# Notebook: a three-helix minibinder against an ArnR1-like winged helix domain

The target was the ArnR1-like winged helix-turn-helix domain-containing protein from a Thorarchaeota archaeon, a member of a fold family best known for binding DNA. The chosen site poses a mixed chemical problem. Greasy and aromatic target residues (Phe43, Pro55, Val58, Ile59, Tyr81, Ile84) sit among charges of both signs: Lys39, Lys47 and Arg60 on one side of the ledger, Glu41, Asp44, Asp63, Glu80, Glu83, Glu86 and Glu88 on the other. A binder has to cover the greasy parts without stranding charges or placing like beside like.

Structures and outcomes here are computed, not measured: a structure prediction model scored each interface, and each effect on binding is read from that. Each design was compared with the baseline, meaning the best design so far, and replaced it only if it scored above it.

Target sequence: MSEKEKLYKAIERAGLGDGLIGRSHGLILEALTTGDFCKSEIFDKVKGKNYLTAPQQVIRATDQLVEIGAVKAVGKRKTEYAEIGEEEEVYSITDRGRILLEDLRAKFSTFER

Starting binder, the first baseline: SEEEEEEEELDRLAEKAIRELERRYGKVEPDFKRALYKFLRRFHRRRGNLSPKTIEKAVYRFYFNYEERKYEEEEEENQ

In silico complex, binder last:
């Protein structure tokens, strides 16, 4: 089974097949092509490109991307602005995530608003 | 005093950032504002001379973390 077939099977199993993967997911994937980041860092990058993307949307969309295997957790990092000792999970885009990003770019002329 | 002027500037920058948050995402709770001001005092003491951009970034990062804790608590309550 190809990675693309695995991707869309995972999307259907997660109940995300009816257009629930959209521009916010694209922005998150694009951010993760430039490096590995925690959710708060992803939010910082995304909010500059789509002012309607609130924290809850970033949190939910990132978790959905992990569920379908488009993104994976790769470690923890102390956040720059957190209290001493607090850590955040760090995420990385996968090969499956890059396939999804290509498909989303074909579907949407832009992810920005 | 010099210290009082720095704290007044910090408060002014925080209030500006709060207005921007509220414009984008809706009104924040009084508990959020109280927690934010306490955080910024600790952040300023730890980091020293902070630019307006650094304060704005710190406010947005604190906001995200605050909302994330709320999101996680709501999920646990709904389990």
């Amino acid at each position: 089974m190809s990675e693309k077939e695995k991707l869309y099977k995972a999307i259907e199993r997660a109940g995300l097949g009816d257009g629930l993967i959209g521009r916010s997911h694209g922005l998150i994937l694009e951010a993760l092509t430039t490096g590995d980041f925690c959710k708060s860092e992803i939010f910082d990058k995304v909010k500059g490109k789509n002012y309607l993307t609130a924290p809850q949307q970033v949190i939910r969309a990132t978790d959905q991307l992990v569920e379908i295997g488009a993104v994976k957790a790769v470690g923890k990092r102390k956040t720059e602005y957190a209290e001493i000792g607090e850590e955040e999970e760090v995420y990385s885009i996968t090969d499956r995530g890059r396939i999804l990003l290509e498909d989303l770019r074909a579907k949407f002329s832009t992810f920005e608003r | 005093s010099e210290e009082e002027e720095e704290e007044e500037e910090l408060d002014r920058l925080a209030e500006k950032a709060i207005r921007e948050l509220e414009r984008r995402y809706g009104k924040v709770e009084p508990d959020f504002k109280r927690a934010l001001y306490k955080f910024l005092r600790r952040f300023h003491r730890r980091r020293g001379n902070l630019s307006p951009k650094t304060i704005e970034k710190a406010v947005y990062r604190f906001y995200f973390n605050y909302e994330e804790r709320k999101y996680e608590e709501e999920e646990e309550e709904n389990q």

## 1. Y25F/R42V

Binder Tyr25, on helix 1, packed against target Phe43 and Ala54. Binder Arg42, on helix 2, formed a salt bridge with target Glu83. The double mutation removed a hydroxyl at one position and a positive charge at the other.

Predicted affinity decreased, and the baseline stayed. Neither new side chain was placed with confidence. Losing the charge opposite Glu83 may have contributed, but the two mutations cannot be separated.

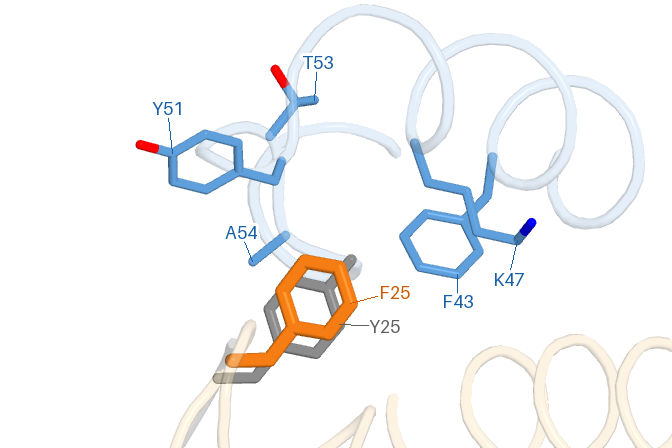
Close-up of Y25F, with the old side chain gray, the new one orange, and target Phe43, Lys47, Tyr51, Thr53 and Ala54 blue. Each close-up shows one of several predicted models, with close polar atoms joined by dashes; some don't hold up in repeat predictions, and the text doesn't count them.

## 2. Y71Q

Binder Tyr71, toward the end of helix 3, packed on target Ile59. Glutamine replaced the aromatic ring with a polar amide.

The result was a large predicted loss, so the baseline was kept. Gln71 had no reliable position in the model. A likely reason is that a polar side chain is a poor partner for greasy Ile59.

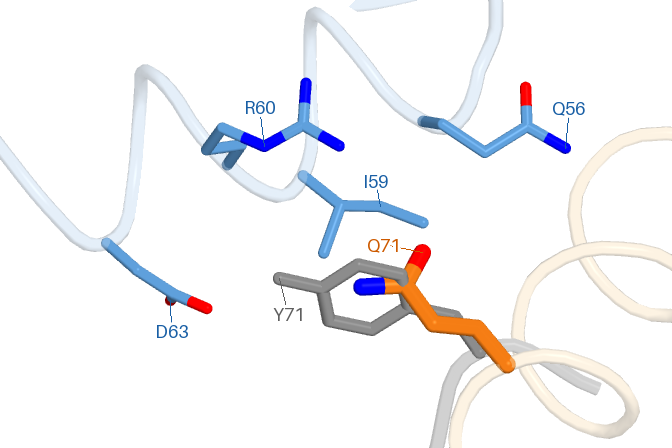
Close-up of Y71Q, with target Gln56, Ile59, Arg60 and Asp63.

## 3. A35L

Binder Ala35, on helix 2, had no steady contact with the target. Leucine made this side chain larger and greasier.

Computed binding was essentially unchanged, and the mutation was not carried forward. Leu35 found no steady target contact either. Elsewhere, binder Arg24 gained a hydrogen bond to the backbone of target Lys47, while binder Arg61 lost its packing on target Glu41. The neutral result fits a position that does not meet the target.

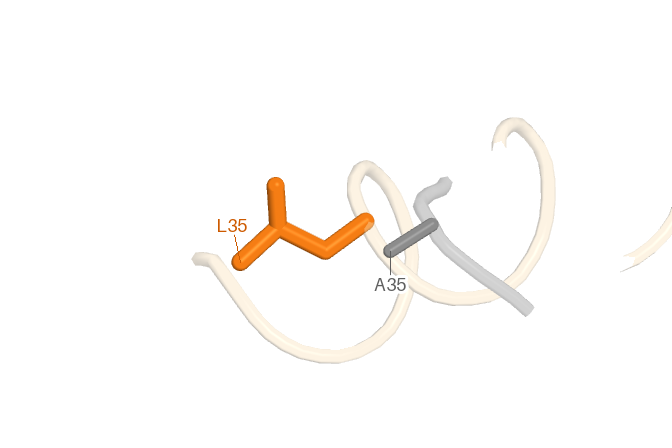
Close-up of A35L, where no target residue is close enough to be drawn.

## 4. F43A/Y60F

Binder Phe43, on helix 2, packed on target Tyr81, and binder Tyr60, on helix 3, packed on target Lys47. The design cut the first side chain down to a methyl group and took only the hydroxyl from the second.

It scored below the baseline, which remained in place. Neither Ala43 nor Phe60 was placed confidently. Alanine offers far less surface to Tyr81, a plausible cause, though this design alone could not assign the loss.

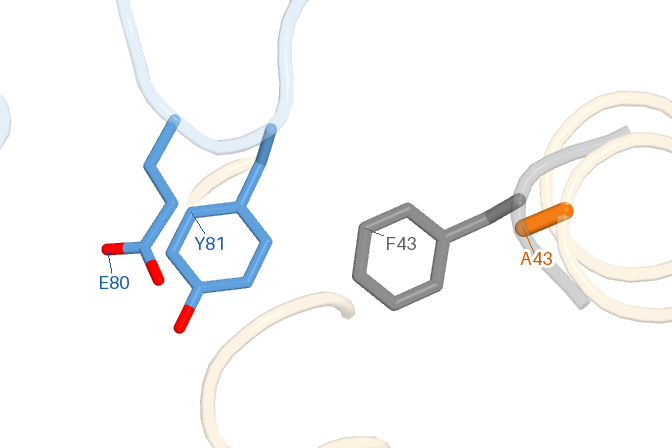
Close-up of F43A, the variant laid onto the earlier design's pose, with target Glu80 and Tyr81.

## 5. F39H

Binder Phe39, on helix 2, made only marginal contact with target Tyr81 and Glu83. Histidine kept an aromatic ring but made it polar.

No real change in predicted affinity followed, and the baseline stood. His39 packed on Glu83 and hydrogen-bonded to it, and binder Arg24 gained a hydrogen bond to the backbone of target Lys47. The new polar contacts perhaps only balanced what the greasier ring had supplied.

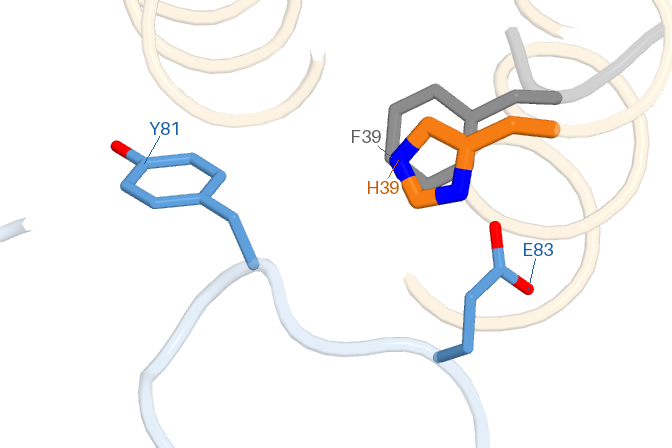
Close-up of F39H, with target Tyr81 and Glu83.

## 6. Y71I

This mutation returned to binder Tyr71 and its packing on target Ile59. Isoleucine gave up the ring and hydroxyl but stayed greasy.

The design scored level with the baseline and was not adopted. Ile71 packed on target Ile59 and also on Gln56. Set beside the glutamine variant, this suggests that the position needs a greasy surface more than an aromatic one.

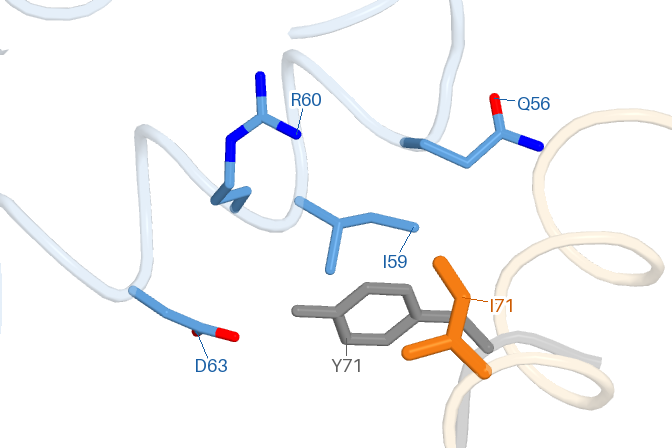
Close-up of Y71I, with target Gln56, Ile59, Arg60 and Asp63.

## 7. R46E/E68L

Binder Arg46, on helix 2, lightly brushed target Glu80, Ala82 and Ile84. Binder Glu68, on helix 3, packed on target Ile59 but lay near Glu88, which carries the same negative charge. The pair reversed the charge at 46 and removed it at 68.

Computed binding held steady, and neither mutation was kept. Glu46 had no steady contact, Leu68 still packed on Ile59, and binder Arg61 lost its packing on target Glu41. Relief of the repulsion near Glu88 may have offset a cost at 46, but the pair does not show this.

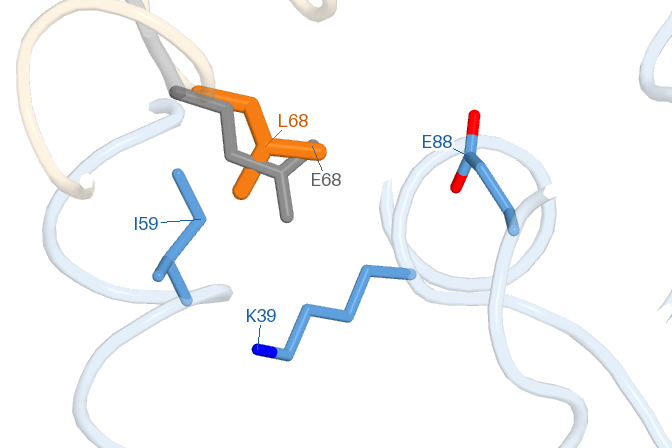
Close-up of E68L, with target Lys39, Ile59 and Glu88.

## 8. N65L

Binder Asn65, in the middle of helix 3, only grazed target Ser40 and Glu88. Leucine exchanged its polar amide for a greasy side chain.

Predicted affinity increased, and N65L was carried forward into a new baseline. Leu65 packed on target Ser40, Ile84 and Glu88. Around it, binder Phe39 packed on Ile84 and Arg46 on Glu83. The salt bridge to Glu83 passed from binder Arg42 to Arg47, and Arg61 lost its packing on Glu41. The gain probably reflects better greasy cover, especially over Ile84.

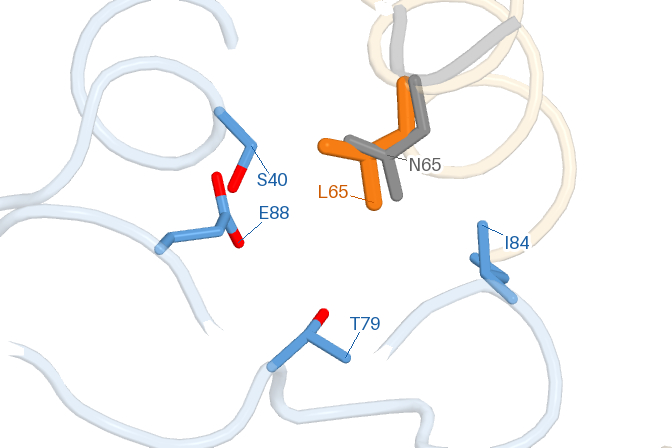
Close-up of N65L, with target Ser40, Thr79, Ile84 and Glu88.

## 9. E67M/N78A

Binder Glu67, on helix 3, packed on target Pro55. Binder Asn78, near the chain's end, had no steady target contact. Methionine removed a negative charge at 67, and alanine shortened the side chain at 78.

This was a predicted loss, and the N65L baseline stayed. Met67 still packed on Pro55, and Ala78 still touched nothing steadily. The listed contacts do not explain the drop, and the two mutations were not separated.

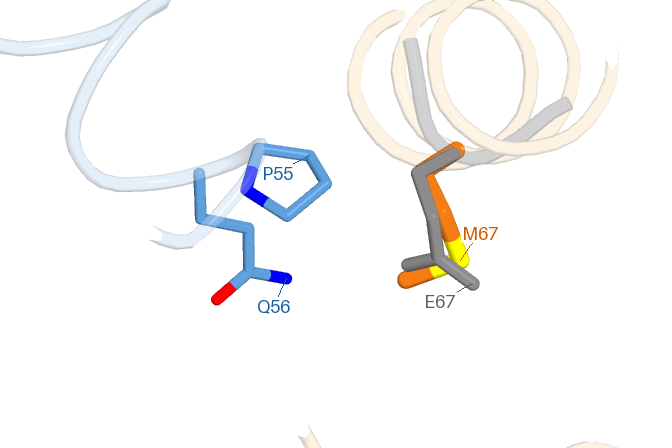
Close-up of E67M, with target Pro55 and Gln56.

## 10. D31E/E72Y

Binder Asp31, on helix 2, and binder Glu72, on helix 3, both lacked steady target contacts. The first mutation lengthened an acidic side chain, while the second replaced an acid with a large aromatic bearing a hydroxyl.

Computed binding went up by a wide margin, and both mutations joined N65L in the baseline. Tyr72 packed on target Ile59 and hydrogen-bonded to Lys39 and Asp63, while Glu31 still made no steady contact. Binder Arg69 gained a salt bridge with target Glu86, though binder Arg61 and Phe62 lost packing on Ile84. Tyr72 is the likelier contributor, since its ring and hydroxyl suit this mixed patch, but neither mutation was tested alone.

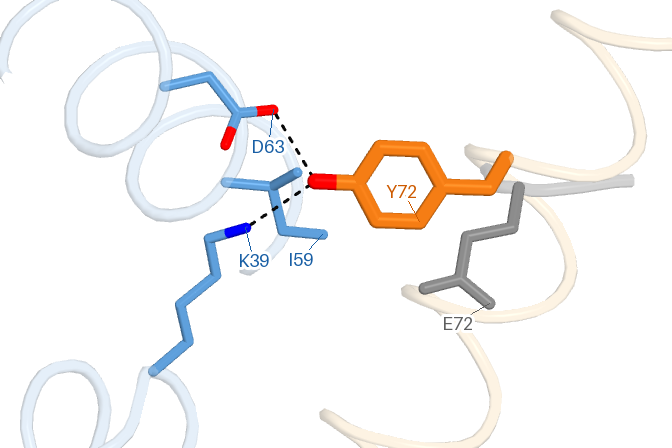
Close-up of E72Y, with target Lys39, Ile59 and Asp63.

## 11. K57F/F62G

Binder Lys57 lightly touched target Asp44 and Tyr81, and binder Phe62 lightly touched Tyr81; both lie on helix 3. The design put an aromatic ring at 57 and stripped the side chain from 62.

It scored far below the baseline, which was retained. Phe57 did pack on Tyr81, and binder Arg61 gained a hydrogen bond to Ser40. Gly62, however, only grazed Ile84, and the salt bridges from binder Glu68 to Lys39 and from Arg69 to Glu86 disappeared. Glycine's flexibility may have disturbed helix 3, although the mutations came together.

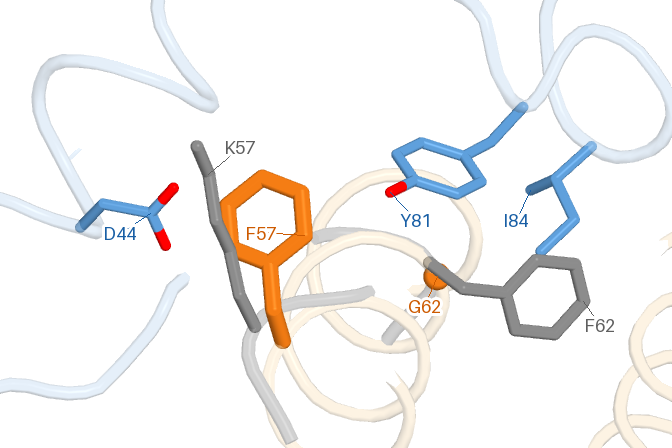
Close-up of K57F/F62G, with target Asp44, Tyr81 and Ile84.

## 12. F62L

Here binder Phe62, with its light touch on target Tyr81, was changed alone. Leucine is greasy too, but smaller and not aromatic.

Predicted affinity decreased, leaving the baseline as it was. Leu62 gained packing on Ile84, yet binder Arg61 lost its salt bridge with target Asp44. That lost charge pairing may have outweighed the new greasy contact.

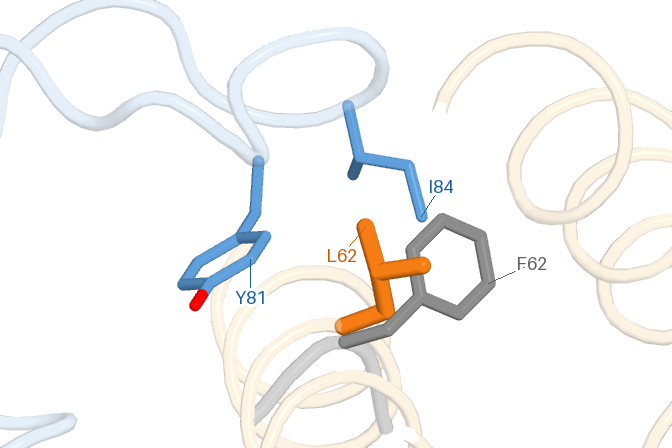
Close-up of F62L, with target Tyr81 and Ile84.

## 13. F39H/E67M

In the current baseline, binder Phe39 packed on target Tyr81, while binder Glu67 packed on Pro55 and hydrogen-bonded to Gln56. The design made residue 39 polar and residue 67 uncharged.

The pair brought a predicted loss and was not carried forward. His39 kept its packing on Tyr81 and Met67 its packing on Pro55, but the hydrogen bond to Gln56 was gone. Binder Arg42 and Phe62 gained packing on Glu83 and Ile84 respectively, while Arg61 lost its salt bridge with Asp44. Methionine's inability to replace the hydrogen bond may have mattered, but the cause remains shared between the two mutations.

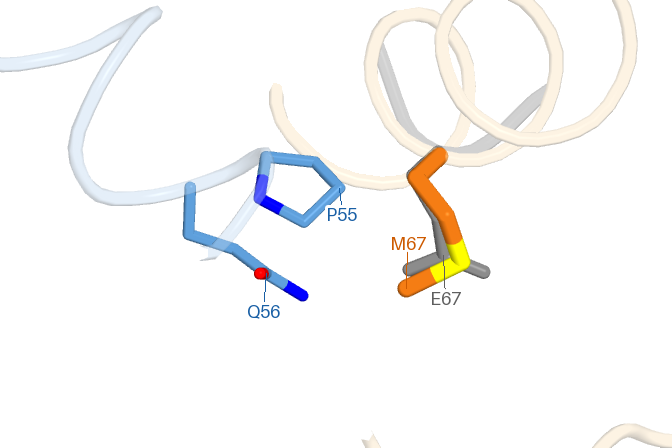
Close-up of E67M, with target Pro55 and Gln56.

## 14. F64L

Binder Phe64, on helix 3, packed on target Lys39, Ser40, Phe43, Pro55, Val58 and Ile59. Leucine kept the greasy character but lost the ring.

The design scored below the baseline, so Phe64 stayed. Leu64 held every one of those contacts except Val58, and binder Tyr72 lost its packing on Ile59. The smaller side chain probably filled this greasy pocket less well.

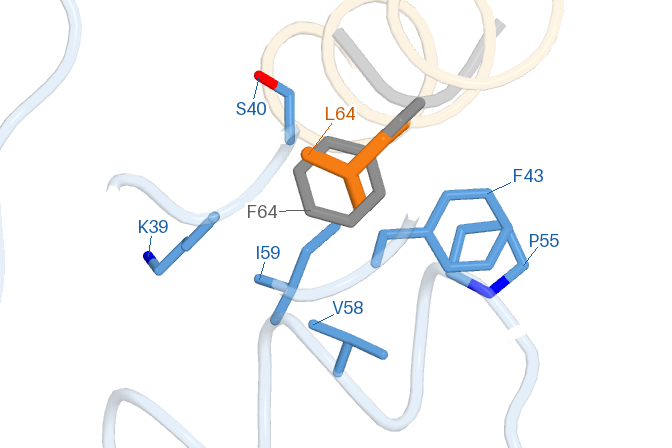
Close-up of F64L, with target Lys39, Ser40, Phe43, Pro55, Val58 and Ile59.

## 15. Y60F/E68Q

Binder Tyr60 packed on target Phe43 and Lys47. Binder Glu68 packed on Ile59 and formed a salt bridge with Lys39, while sitting near like-charged Glu88. The design removed a hydroxyl and a negative charge.

Predicted affinity barely moved, and the baseline was unchanged. Phe60 kept both contacts; Gln68 kept Ile59 but lost the salt bridge. Relief from Glu88 may have paid for the lost attraction to Lys39.

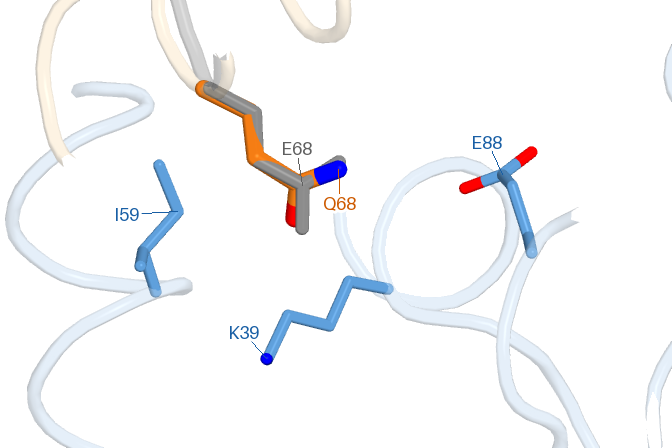
Close-up of E68Q, with target Lys39, Ile59 and Glu88.

## 16. Y60F

This design tested the hydroxyl of binder Tyr60 alone, starting from the same packing on target Phe43 and Lys47.

Computed binding was about the same, and tyrosine remained in the baseline. Phe60 packed on both residues as before. The ring appears to do the work here, with the hydroxyl adding little.

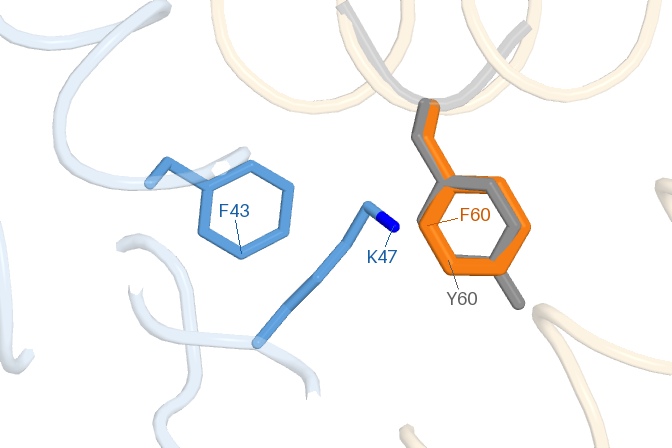
Close-up of Y60F, with target Phe43 and Lys47.

## 17. R47N/Y72P

Binder Arg47, on helix 2, held a salt bridge with target Glu80. Binder Tyr72 packed on Ile59 and hydrogen-bonded to Lys39 and Asp63. Asparagine removed the charge at 47, and proline replaced the aromatic at 72.

A large predicted loss followed, and the baseline stayed. The model placed neither new residue reliably. Proline disfavors helices and lacks tyrosine's ring and hydroxyl, a probable factor, but the loss of Arg47's charge was tested at the same time.

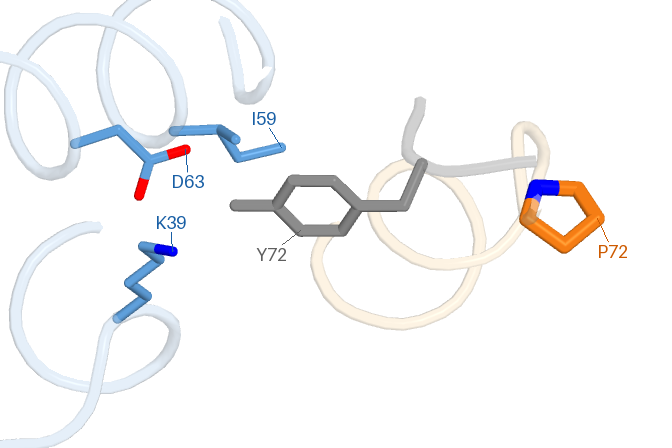
Close-up of Y72P, the variant laid onto the earlier design's pose, with target Lys39, Ile59 and Asp63.

## 18. E68Q

Binder Glu68 was changed alone, from the same starting contacts: packing on target Ile59, a salt bridge with Lys39, and a like charge near Glu88.

The design matched the baseline without displacing it. Gln68 kept its packing on Ile59 and lost the salt bridge, while binder Arg61 gained a hydrogen bond to Ser40. The charge at 68 seems to bring benefit and cost in similar measure.

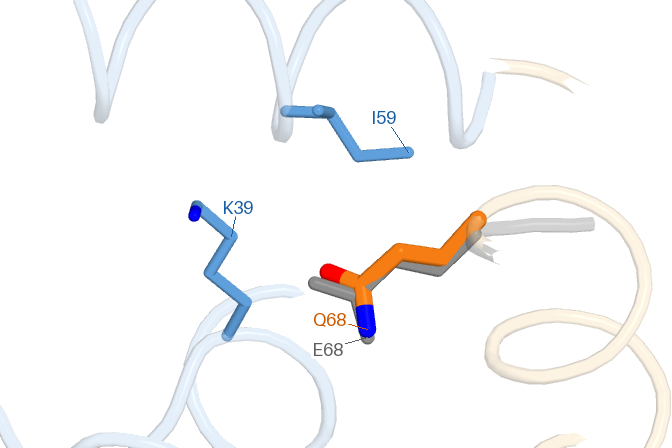
Close-up of E68Q, with target Lys39 and Ile59.

## 19. R23T

Binder Arg23, on helix 1, made no steady contact with the target. Threonine shortened it and removed its positive charge.

There was no meaningful predicted change, and arginine stayed. Thr23 had no steady contact either, which fits a position outside the working interface.

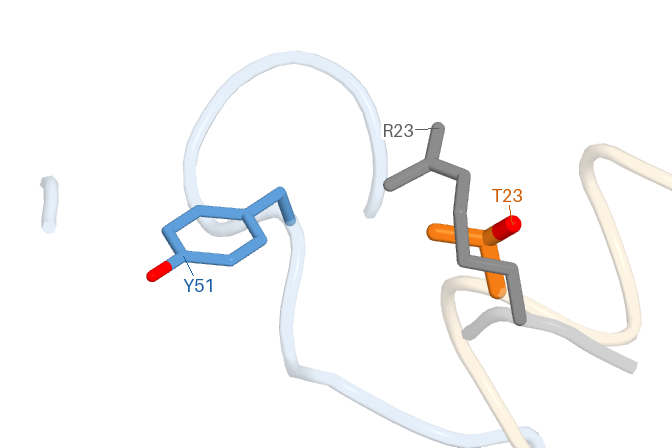
Close-up of R23T, with target Tyr51.

## The final design

The overall best was the design carrying N65L, D31E and E72Y. It scored far above the starting binder, with a confidently predicted interface.

Final binder sequence: SEEEEEEEELDRLAEKAIRELERRYGKVEPEFKRALYKFLRRFHRRRGNLSPKTIEKAVYRFYFLYEERKYYEEEEENQ

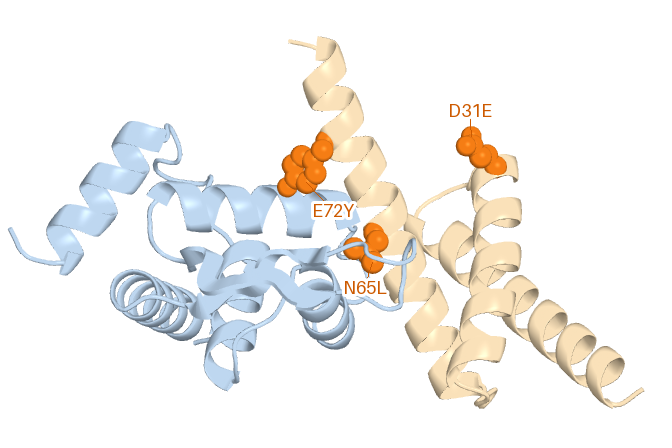
The whole final complex, with the target pale blue, the binder pale orange, and the side chains that differ from the start shown as orange spheres.

## What this target wants from a binder

The predictions favor a greasy stripe along helix 3, edged with well-matched polar groups. Phe64 is its center, covering target Phe43, Pro55, Val58 and Ile59; even leucine scored below it. Position 65 favors leucine over asparagine. Position 71 needs a greasy side chain over Ile59: tyrosine and isoleucine scored alike, while glutamine lost heavily. At position 60, an aromatic ring over Phe43 and Lys47 suffices, with or without the hydroxyl.

Position 72 appears to suit tyrosine, which meets Ile59, Lys39 and Asp63 together, though its arrival and its replacement by proline were each tested alongside another mutation. Phenylalanine is favored at 62, since leucine alone scored worse despite a new contact. Glutamate at 67 looks worth keeping: both designs with methionine there lost, but each carried a second mutation.

On helix 2, Phe43 over target Tyr81 and arginines facing Glu80 and Glu83 look useful, though the evidence again comes from paired mutations. The charge at 68 is optional, and positions 23 and 35 offer little leverage. The predictions advise against polar groups over Ile59, smaller side chains at 64, and proline or glycine within helix 3, the last two with the caution that neither was tested alone. A new contact is not enough by itself; it must not cost a better one nearby.